Target, a NifU family protein from unclassified Campylobacter: MMIFSDEELIEPCLNVLKSKLHILHNDGGDLEFLGVKNGVVYIKLLGACHGCAAANTTLKLGLERALKEQIDSNISLINLEGGKEAFEKL
Starting binder, a nanobody numbered sequentially from its first residue: QVQLAESGGGLVQAGGSLRLSCAASGRTYRELIMGWFRQAPGKERDFVAGIVVGIDSPYYADSVKGRFTITRDNYKNTLYLQMDSLKPEDTAVYYCKGLLRDKLTGADFAVWGQGTLVTVSS

The two are predicted to dock like this:
């Protein structure tokens, strides 16, 4: 059940993701925040995280768990490889 | 059952300050996001400030950045909004909103306070 609108979720989600950036940076990776739509947070994993499917899955699940723990249990996270252009077509 | 109660509203001159409080009652929940909203006469309810409680991370509407500060007292379970450099445009009923997680069931739910009036005179 969604309690906040997509627009209201942007800043809280950014804050939670920022609190986890050190983990990505330590592994040679980064992320690009794309936006929120229908309670789904979209990002693009960058750097060392981009090309490894197993690493992408582990990082995506960890980031998603943080969002659910701190913000809303119904939130989900998608690594959208097409980036900003793909997000704008959703 | 959870209830939020706002206090601290009143009449203040432009340039002045007020501090709003939001007390939460009930002991079976975890606060996820706490925030302040306001509704001026004839307008929709607008976001003012919020805090992601688990990481103690505040965020603000552009119209109040640098003038308002949201804080939370962990011991008193009380949310505060310090409003400085008040303008007539800040006149509104201010509402506390909580996104909470029931500790027993794990369910997330929202609750609103009843509001407290802030009037800023020129």
């Amino acid at each position: 059940m969604m309690i906040f609108s997509d627009e209201e979720l942007i800043e809280p989600c950014l804050n939670v993701l920022k609190s986890k950036l050190h983990i990505l940076h330590n592994d040679g990776g980064d992320l690009e925040f794309l936006g929120v739509k229908n309670g789904v947070v979209y990002i693009k994993l960058l750097g060392a995280c981009h090309g490894c499917a197993a690493a992408n899955t582990t990082l995506k699940l960890g980031l998603e768990r943080a969002l659910k723990e701190q913000i809303d249990s119904n939130i989900s996270l998608i690594n959208l490889e097409g980036g900003k252009e793909a997000f704008e077509k959703l | 059952q959870v209830q939020l109660a706002e206090s601290g509203g009143g009449l203040v001159q432009a340039g002045g300050s007020l501090r709003l409080s939001c007390a939460a009652s009930g002991r079976t929940y975890r606060e996820l996001i706490m925030g302040w909203f306001r509704q001026a006469p004839g307008k929709e309810r607008d976001f003012v400030a919020g805090i992601v409680v688990g990481i103690d991370s505040p965020y603000y509407a552009d119209s109040v950045k640098g003038r308002f500060t949201i804080t939370r007292d962990n011991y008193k379970n009380t949310l505060y909004l310090q409003m400085d450099s008040l303008k007539p445009e800040d006149t509104a009923v201010y509402y506390c909103k909580g996104l909470l997680r029931d500790k027993l069931t794990g369910a997330d739910f929202a609750v609103w306070g009843q509001g407290t009036l802030v009037t800023v005179s020129s």
Every structure and every binding effect discussed here is computed by a model, not measured, and none of it should be taken as an experimental result.

Researcher: The first mutation is Tyr59Asp, in CDR2. In the parent, Tyr59 packs against the target's Glu11 and Pro12, on a helix. What does an acidic side chain do there?

Modeller: The mutant falls far behind the parent in the prediction, so Tyr59 stays. The model finds no placement it can trust, which leaves no new contacts to read. Asp59 lacks the aromatic ring that covers Pro12, and it brings a negative charge towards Glu11; either probably hurts.

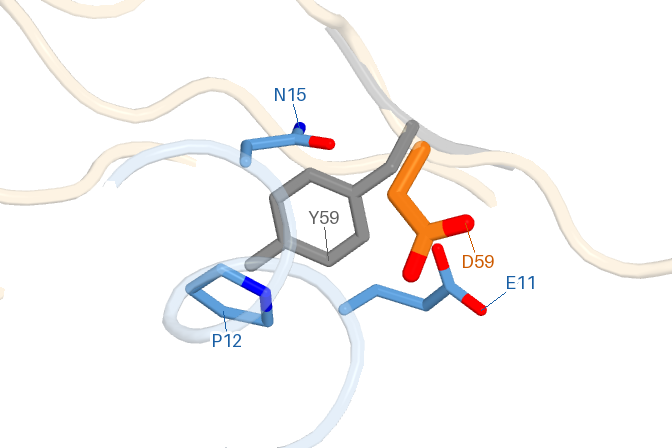
Tyr59Asp laid onto the parent's pose, with the old side chain in gray, the new one in orange and the target's Glu11, Pro12 and Asn15 in blue. The close-ups each come from a single predicted structure, whose polar contacts are dashed; the discussion ignores those that don't recur across predictions.

Researcher: Next is Lys103Leu, in CDR3. Lys103 has no steady contact with the target. Does swapping its charge for a nonpolar side chain matter?

Modeller: It does: the mutant comes out ahead in the prediction, and Lys103Leu is carried into the new parent. Yet Leu103 makes no steady target contact either, so the contacts don't explain the gain.

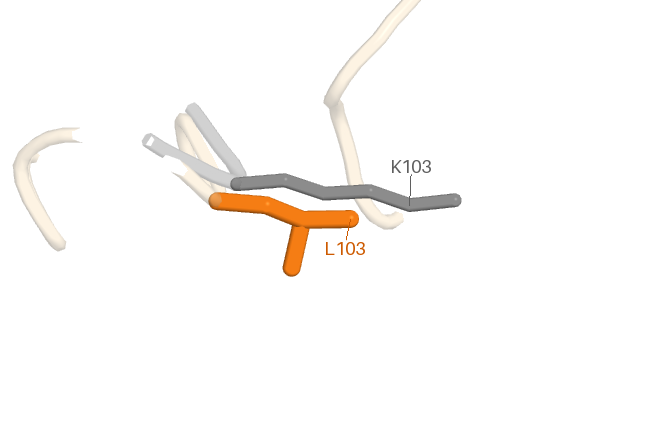
Lys103Leu in close-up, with no target residue near enough to be drawn.

Researcher: With Leu103 in place, the next mutation is Arg101Leu, also in CDR3. The Arg101 side chain hydrogen-bonds to the backbone of the target's Lys68 and Glu69, near the end of a helix. Can leucine stand in?

Modeller: Predicted affinity falls steeply, and the parent keeps Arg101. No reliable pose emerges for the mutant. A leucine side chain cannot hydrogen-bond, so the likely cost is the loss of both backbone contacts.

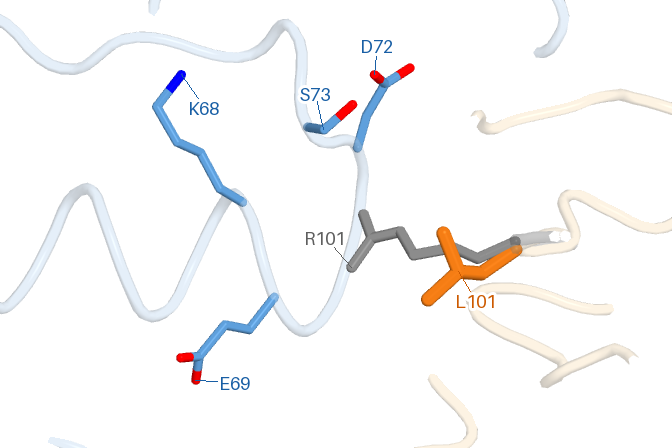
Arg101Leu beside the target's Lys68, Glu69, Asp72 and Ser73.

Researcher: Then Lys97Phe, at the start of CDR3. Lys97 packs on the target's Phe4, in a loop. Would an aromatic residue do better against another aromatic?

Modeller: The mutation is predicted to be strongly harmful, and it is dropped. The model cannot place this mutant with confidence, so whether Phe97 would touch Phe4 is unknown. The swap removes a positive charge and adds a bulky ring, and one or both may be unwelcome here.

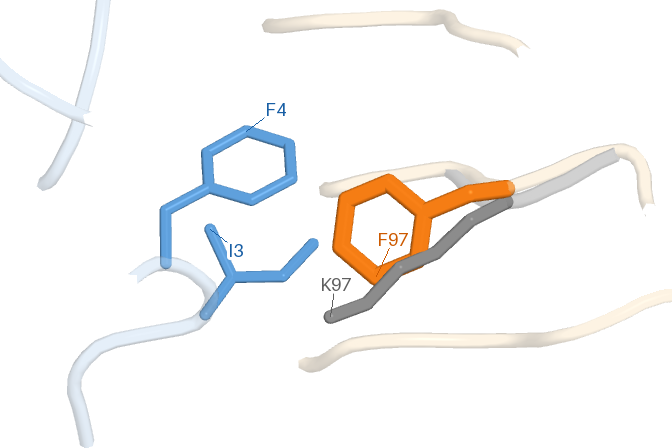
Lys97Phe laid onto the parent's pose, near the target's Ile3 and Phe4.

Researcher: Back to CDR2 for Ser57Gly. Ser57 both hydrogen-bonds to and packs on the target's Asn15, a helix residue. What happens when the side chain is removed?

Modeller: The mutant underperforms badly in silico, and Ser57 is retained. Its predicted pose is too uncertain to give contacts. Glycine has no side chain to offer Asn15, so losing that polar partner is the plausible reason.

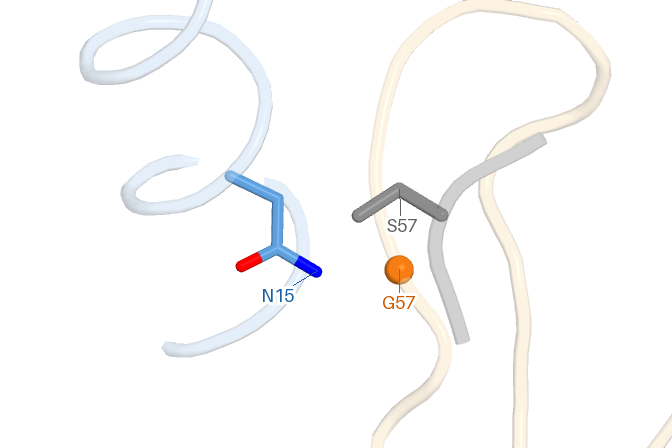
Ser57Gly laid onto the parent's pose, next to the target's Asn15.

Researcher: Now Ala110Gly, late in CDR3. Ala110 only grazes the target's Ile3. Is its methyl group doing anything?

Modeller: Very little, it seems. The mutation is predicted to be harmless, with binding about level with the parent's, and it is not carried forward. Gly110 has no steady contact with the target, which fits a position that had little contact to lose.

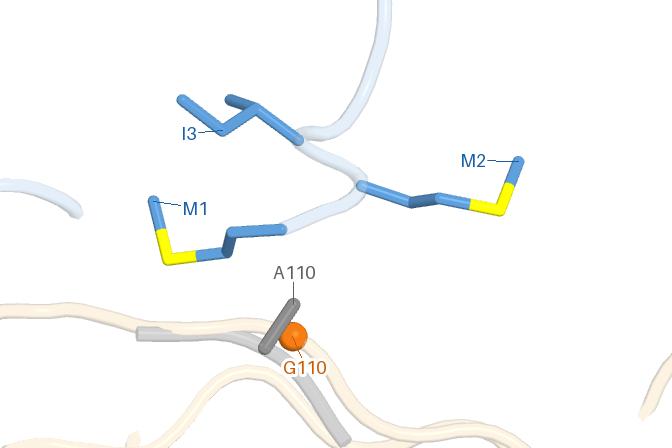
Ala110Gly near the target's Met1, Met2 and Ile3.

Researcher: Val52Phe is next, in CDR2. Val52 packs on the target's Pro12. Could a larger nonpolar side chain cover more of it?

Modeller: The prediction says no, and by a wide margin: binding is expected to weaken greatly, so valine remains. The mutant has no dependable pose. Phe52 is still nonpolar, so its extra size is the likelier problem.

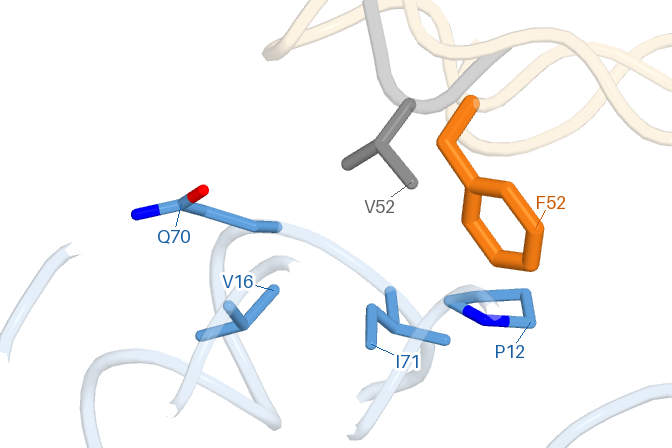
Val52Phe beside the target's Pro12, Val16, Gln70 and Ile71.

Researcher: The same position also gets Val52Asn, much closer to valine in size but polar. Does that suit the contact with Pro12 better?

Modeller: This mutant, too, lands far behind the parent in the prediction, again without a pose worth reading. Here size is not the obvious issue; a polar amide is probably a poor match for Pro12. Taken together, the two mutants suggest a spot that wants a side chain both compact and nonpolar.

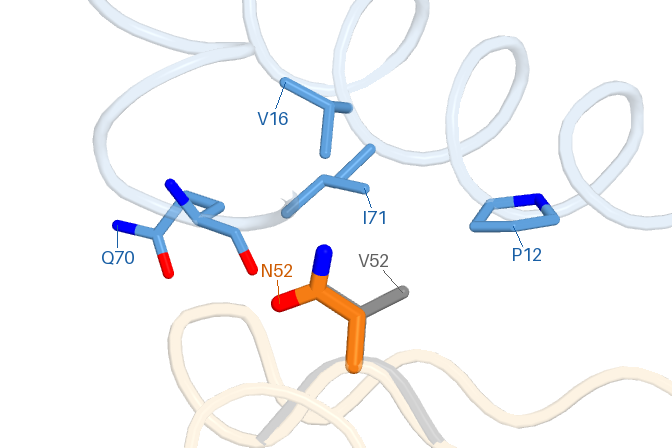
Val52Asn laid onto the parent's pose, facing the target's Pro12, Val16, Gln70 and Ile71.

Researcher: Pro58Thr comes next, between Ser57 and Tyr59 in CDR2. Pro58 makes only marginal contact with the target's Asn15. Is the proline needed?

Modeller: It appears to help. Predicted affinity falls with threonine, though not as drastically as in the worst cases, and Pro58 stays. Thr58 has the same marginal contact with Asn15, so the contacts don't account for the drop. Threonine lacks proline's rigid ring, and a looser loop is one possible reason.

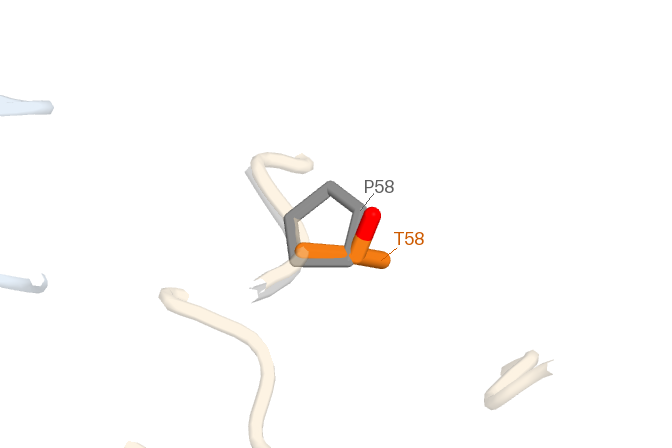
Pro58Thr in close-up, with no target residue near enough to be drawn.

Researcher: Then Ile55Asn, at the tip of CDR2. In the current parent, Ile55 packs on the target's Asn15, Val16 and Gln70. Two of those are polar, so might asparagine fit?

Modeller: The mutation is predicted to weaken binding severely, and Ile55 is kept. The model offers no trustworthy arrangement for Asn55. Despite the polar neighbours, the nonpolar bulk of isoleucine, which suits Val16, seems to be what counts.

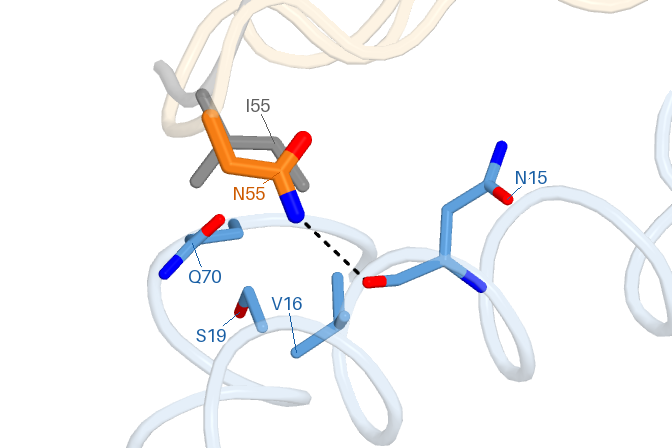
Ile55Asn near the target's Asn15, Val16, Ser19 and Gln70.

Researcher: In CDR1, the mutation is Ile33Met. Ile33 packs on the target's Phe4, Pro12 and Ile71, a nonpolar patch. Methionine is nonpolar too, so is this a neutral swap?

Modeller: Not in the prediction, where the mutant trails the parent by a large margin. Met33 still packs on Phe4, Pro12 and Ile71, and the binder's Phe37 even gains a contact with the target's Glu8. The contact list therefore doesn't explain the loss. Methionine's longer, more flexible side chain may fit less well, but that is a guess. Ile33 stays.

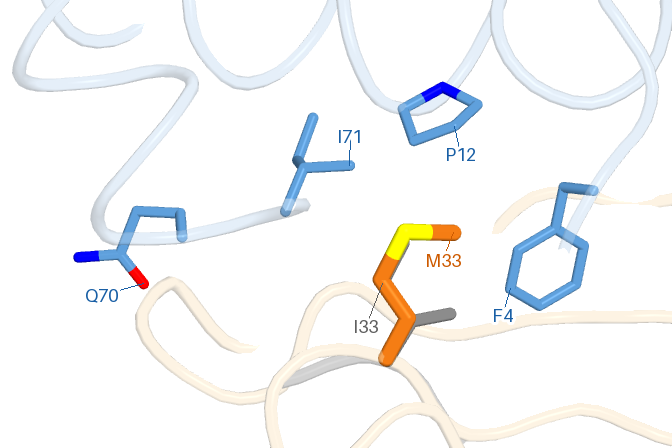
Ile33Met against the target's Phe4, Pro12, Gln70 and Ile71.

Researcher: Gly54Ala is a very small change in CDR2. Gly54 sits at the edge of contact with the target's Gln70. Does an added methyl group help?

Modeller: It gains a contact and still comes out behind in the prediction, so the parent is unchanged. Ala54 now packs on Gln70, but the binder's Arg30 loses its hydrogen bond to that same residue. The new packing may come at the expense of the polar contact.

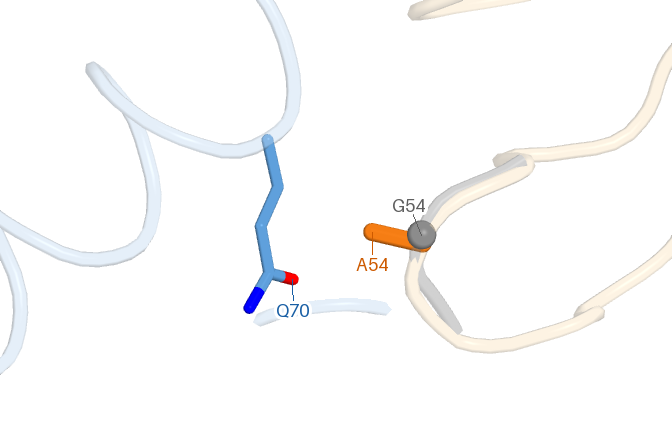
Gly54Ala beside the target's Gln70.

Researcher: What about Gly54Leu, a much larger side chain in the same place beside Gln70?

Modeller: It is predicted to be far more harmful than alanine was, and no confident placement comes with it. Both mutants point the same way: there is probably little room for a side chain at position 54, and more bulk costs more.

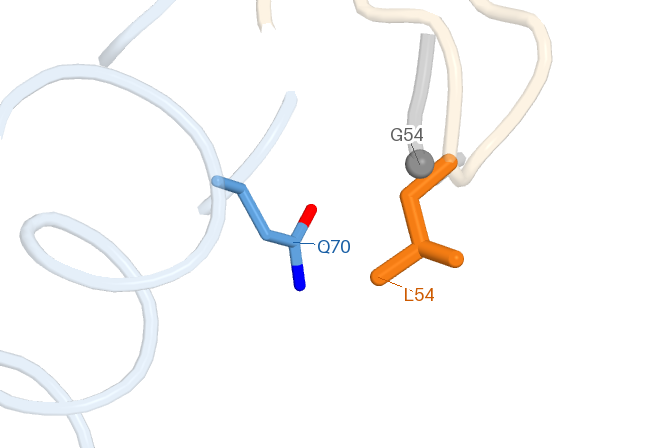
Gly54Leu beside the target's Gln70.

Researcher: Leu99Ala moves to CDR3 again. In the current parent, Leu99 packs on the target's Ile3. Does trimming it lose useful nonpolar surface?

Modeller: The smaller residue outperforms the parent in silico, and Leu99Ala joins Lys103Leu in the new parent. Ala99 packs on both Ile3 and Phe4, while the binder's Lys97 gives up its packing on Phe4. A compact nonpolar side chain may simply fit this loop surface better.

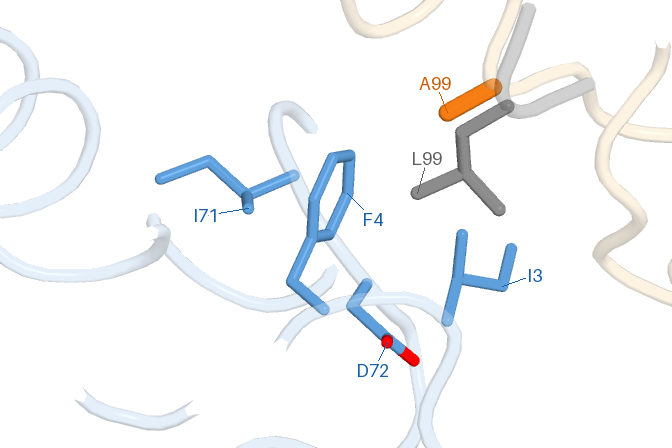
Leu99Ala near the target's Ile3, Phe4, Ile71 and Asp72.

Researcher: On that new parent, position 59 is tried again, as Tyr59Leu. Tyr59 still packs on Glu11 and Pro12. Is a nonpolar side chain enough, without the charge that aspartate brought?

Modeller: Predicted affinity drops heavily once more, and the pose is again unreliable. Since leucine carries no charge, repulsion from Glu11 cannot be the whole story at this position. What both failed mutants lack is tyrosine's aromatic ring with its hydroxyl, and that is probably what the site rewards.

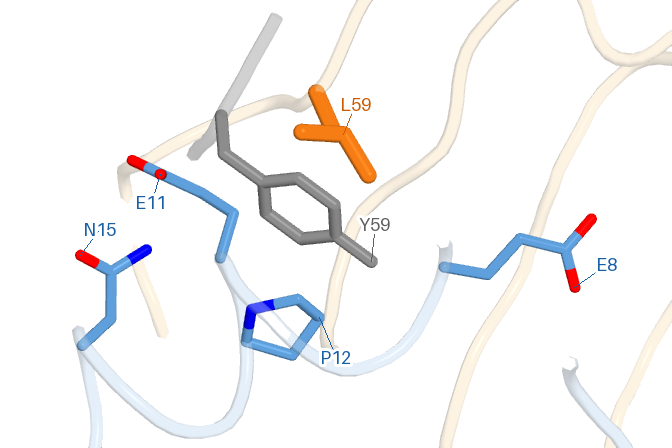
Tyr59Leu beside the target's Glu8, Glu11, Pro12 and Asn15.

Researcher: Position 57 also returns, as Ser57Phe. Ser57 hydrogen-bonds to and packs on Asn15. Can a big aromatic surface make up for the missing hydroxyl?

Modeller: Not fully: the mutation is predicted to be harmful, though the loss is milder than with glycine. Phe57 still packs on Asn15 but cannot hydrogen-bond through its side chain. That again suggests the polar contact matters. Ser57 remains.

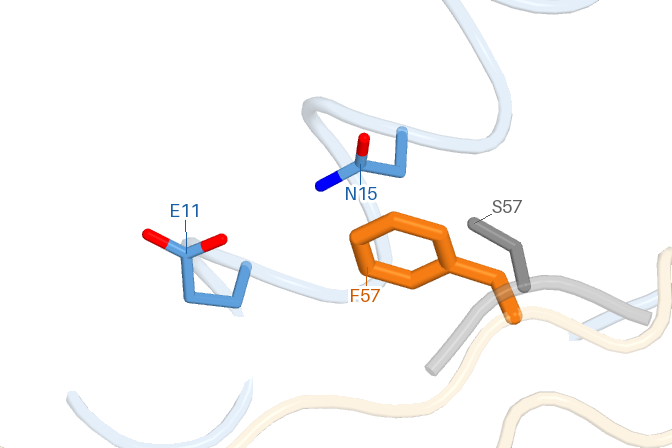
Ser57Phe near the target's Glu11 and Asn15.

Researcher: Which design stands as the best, and how does it compare with the start?

Modeller: The best is the parent carrying Lys103Leu/Leu99Ala, and its predicted binding is far stronger than that of the starting nanobody.

Best design, with both mutations: QVQLAESGGGLVQAGGSLRLSCAASGRTYRELIMGWFRQAPGKERDFVAGIVVGIDSPYYADSVKGRFTITRDNYKNTLYLQMDSLKPEDTAVYYCKGALRDLLTGADFAVWGQGTLVTVSS

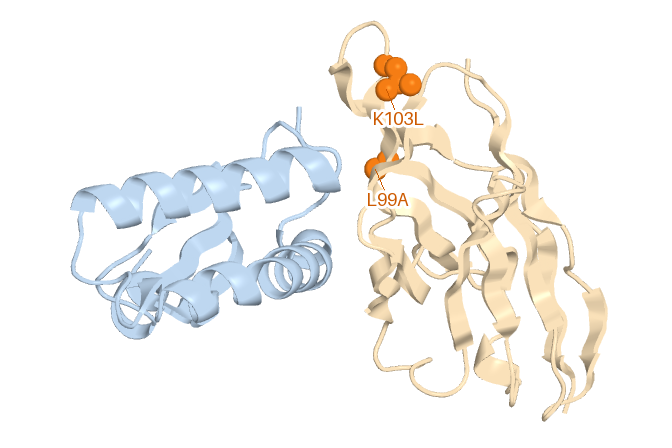
The whole complex, with the target in pale blue, the binder in pale orange and the side chains at positions 99 and 103 as orange spheres.

Researcher: So what does this target want from a binder?

Modeller: The predictions favor a nonpolar centre with polar contacts around it. Ile33 covers Phe4, Pro12 and Ile71, and even methionine is a poor substitute. Val52 should stay compact and nonpolar against Pro12, and Ile55 nonpolar beside Val16. Tyr59 should keep its aromatic ring over Glu11 and Pro12.

Around them, Ser57 supplies a small hydroxyl for Asn15, and Arg101 reaches the backbone of Lys68 and Glu69. Asp108 hydrogen-bonds to Ser73 despite sitting close to the like-charged Asp72, but no mutation tests it.

In CDR3, a small nonpolar residue at 99 is favored against Ile3 and Phe4. Leucine is favored at 103, for reasons the contacts don't show. Lys97 is better than phenylalanine, although the best design no longer packs it on Phe4, so its role is unclear.

What to avoid is bulk at 52, any side chain at 54, polar replacements at 52 and 55, and the loss of Pro58. Position 110 looks tolerant, at least of glycine.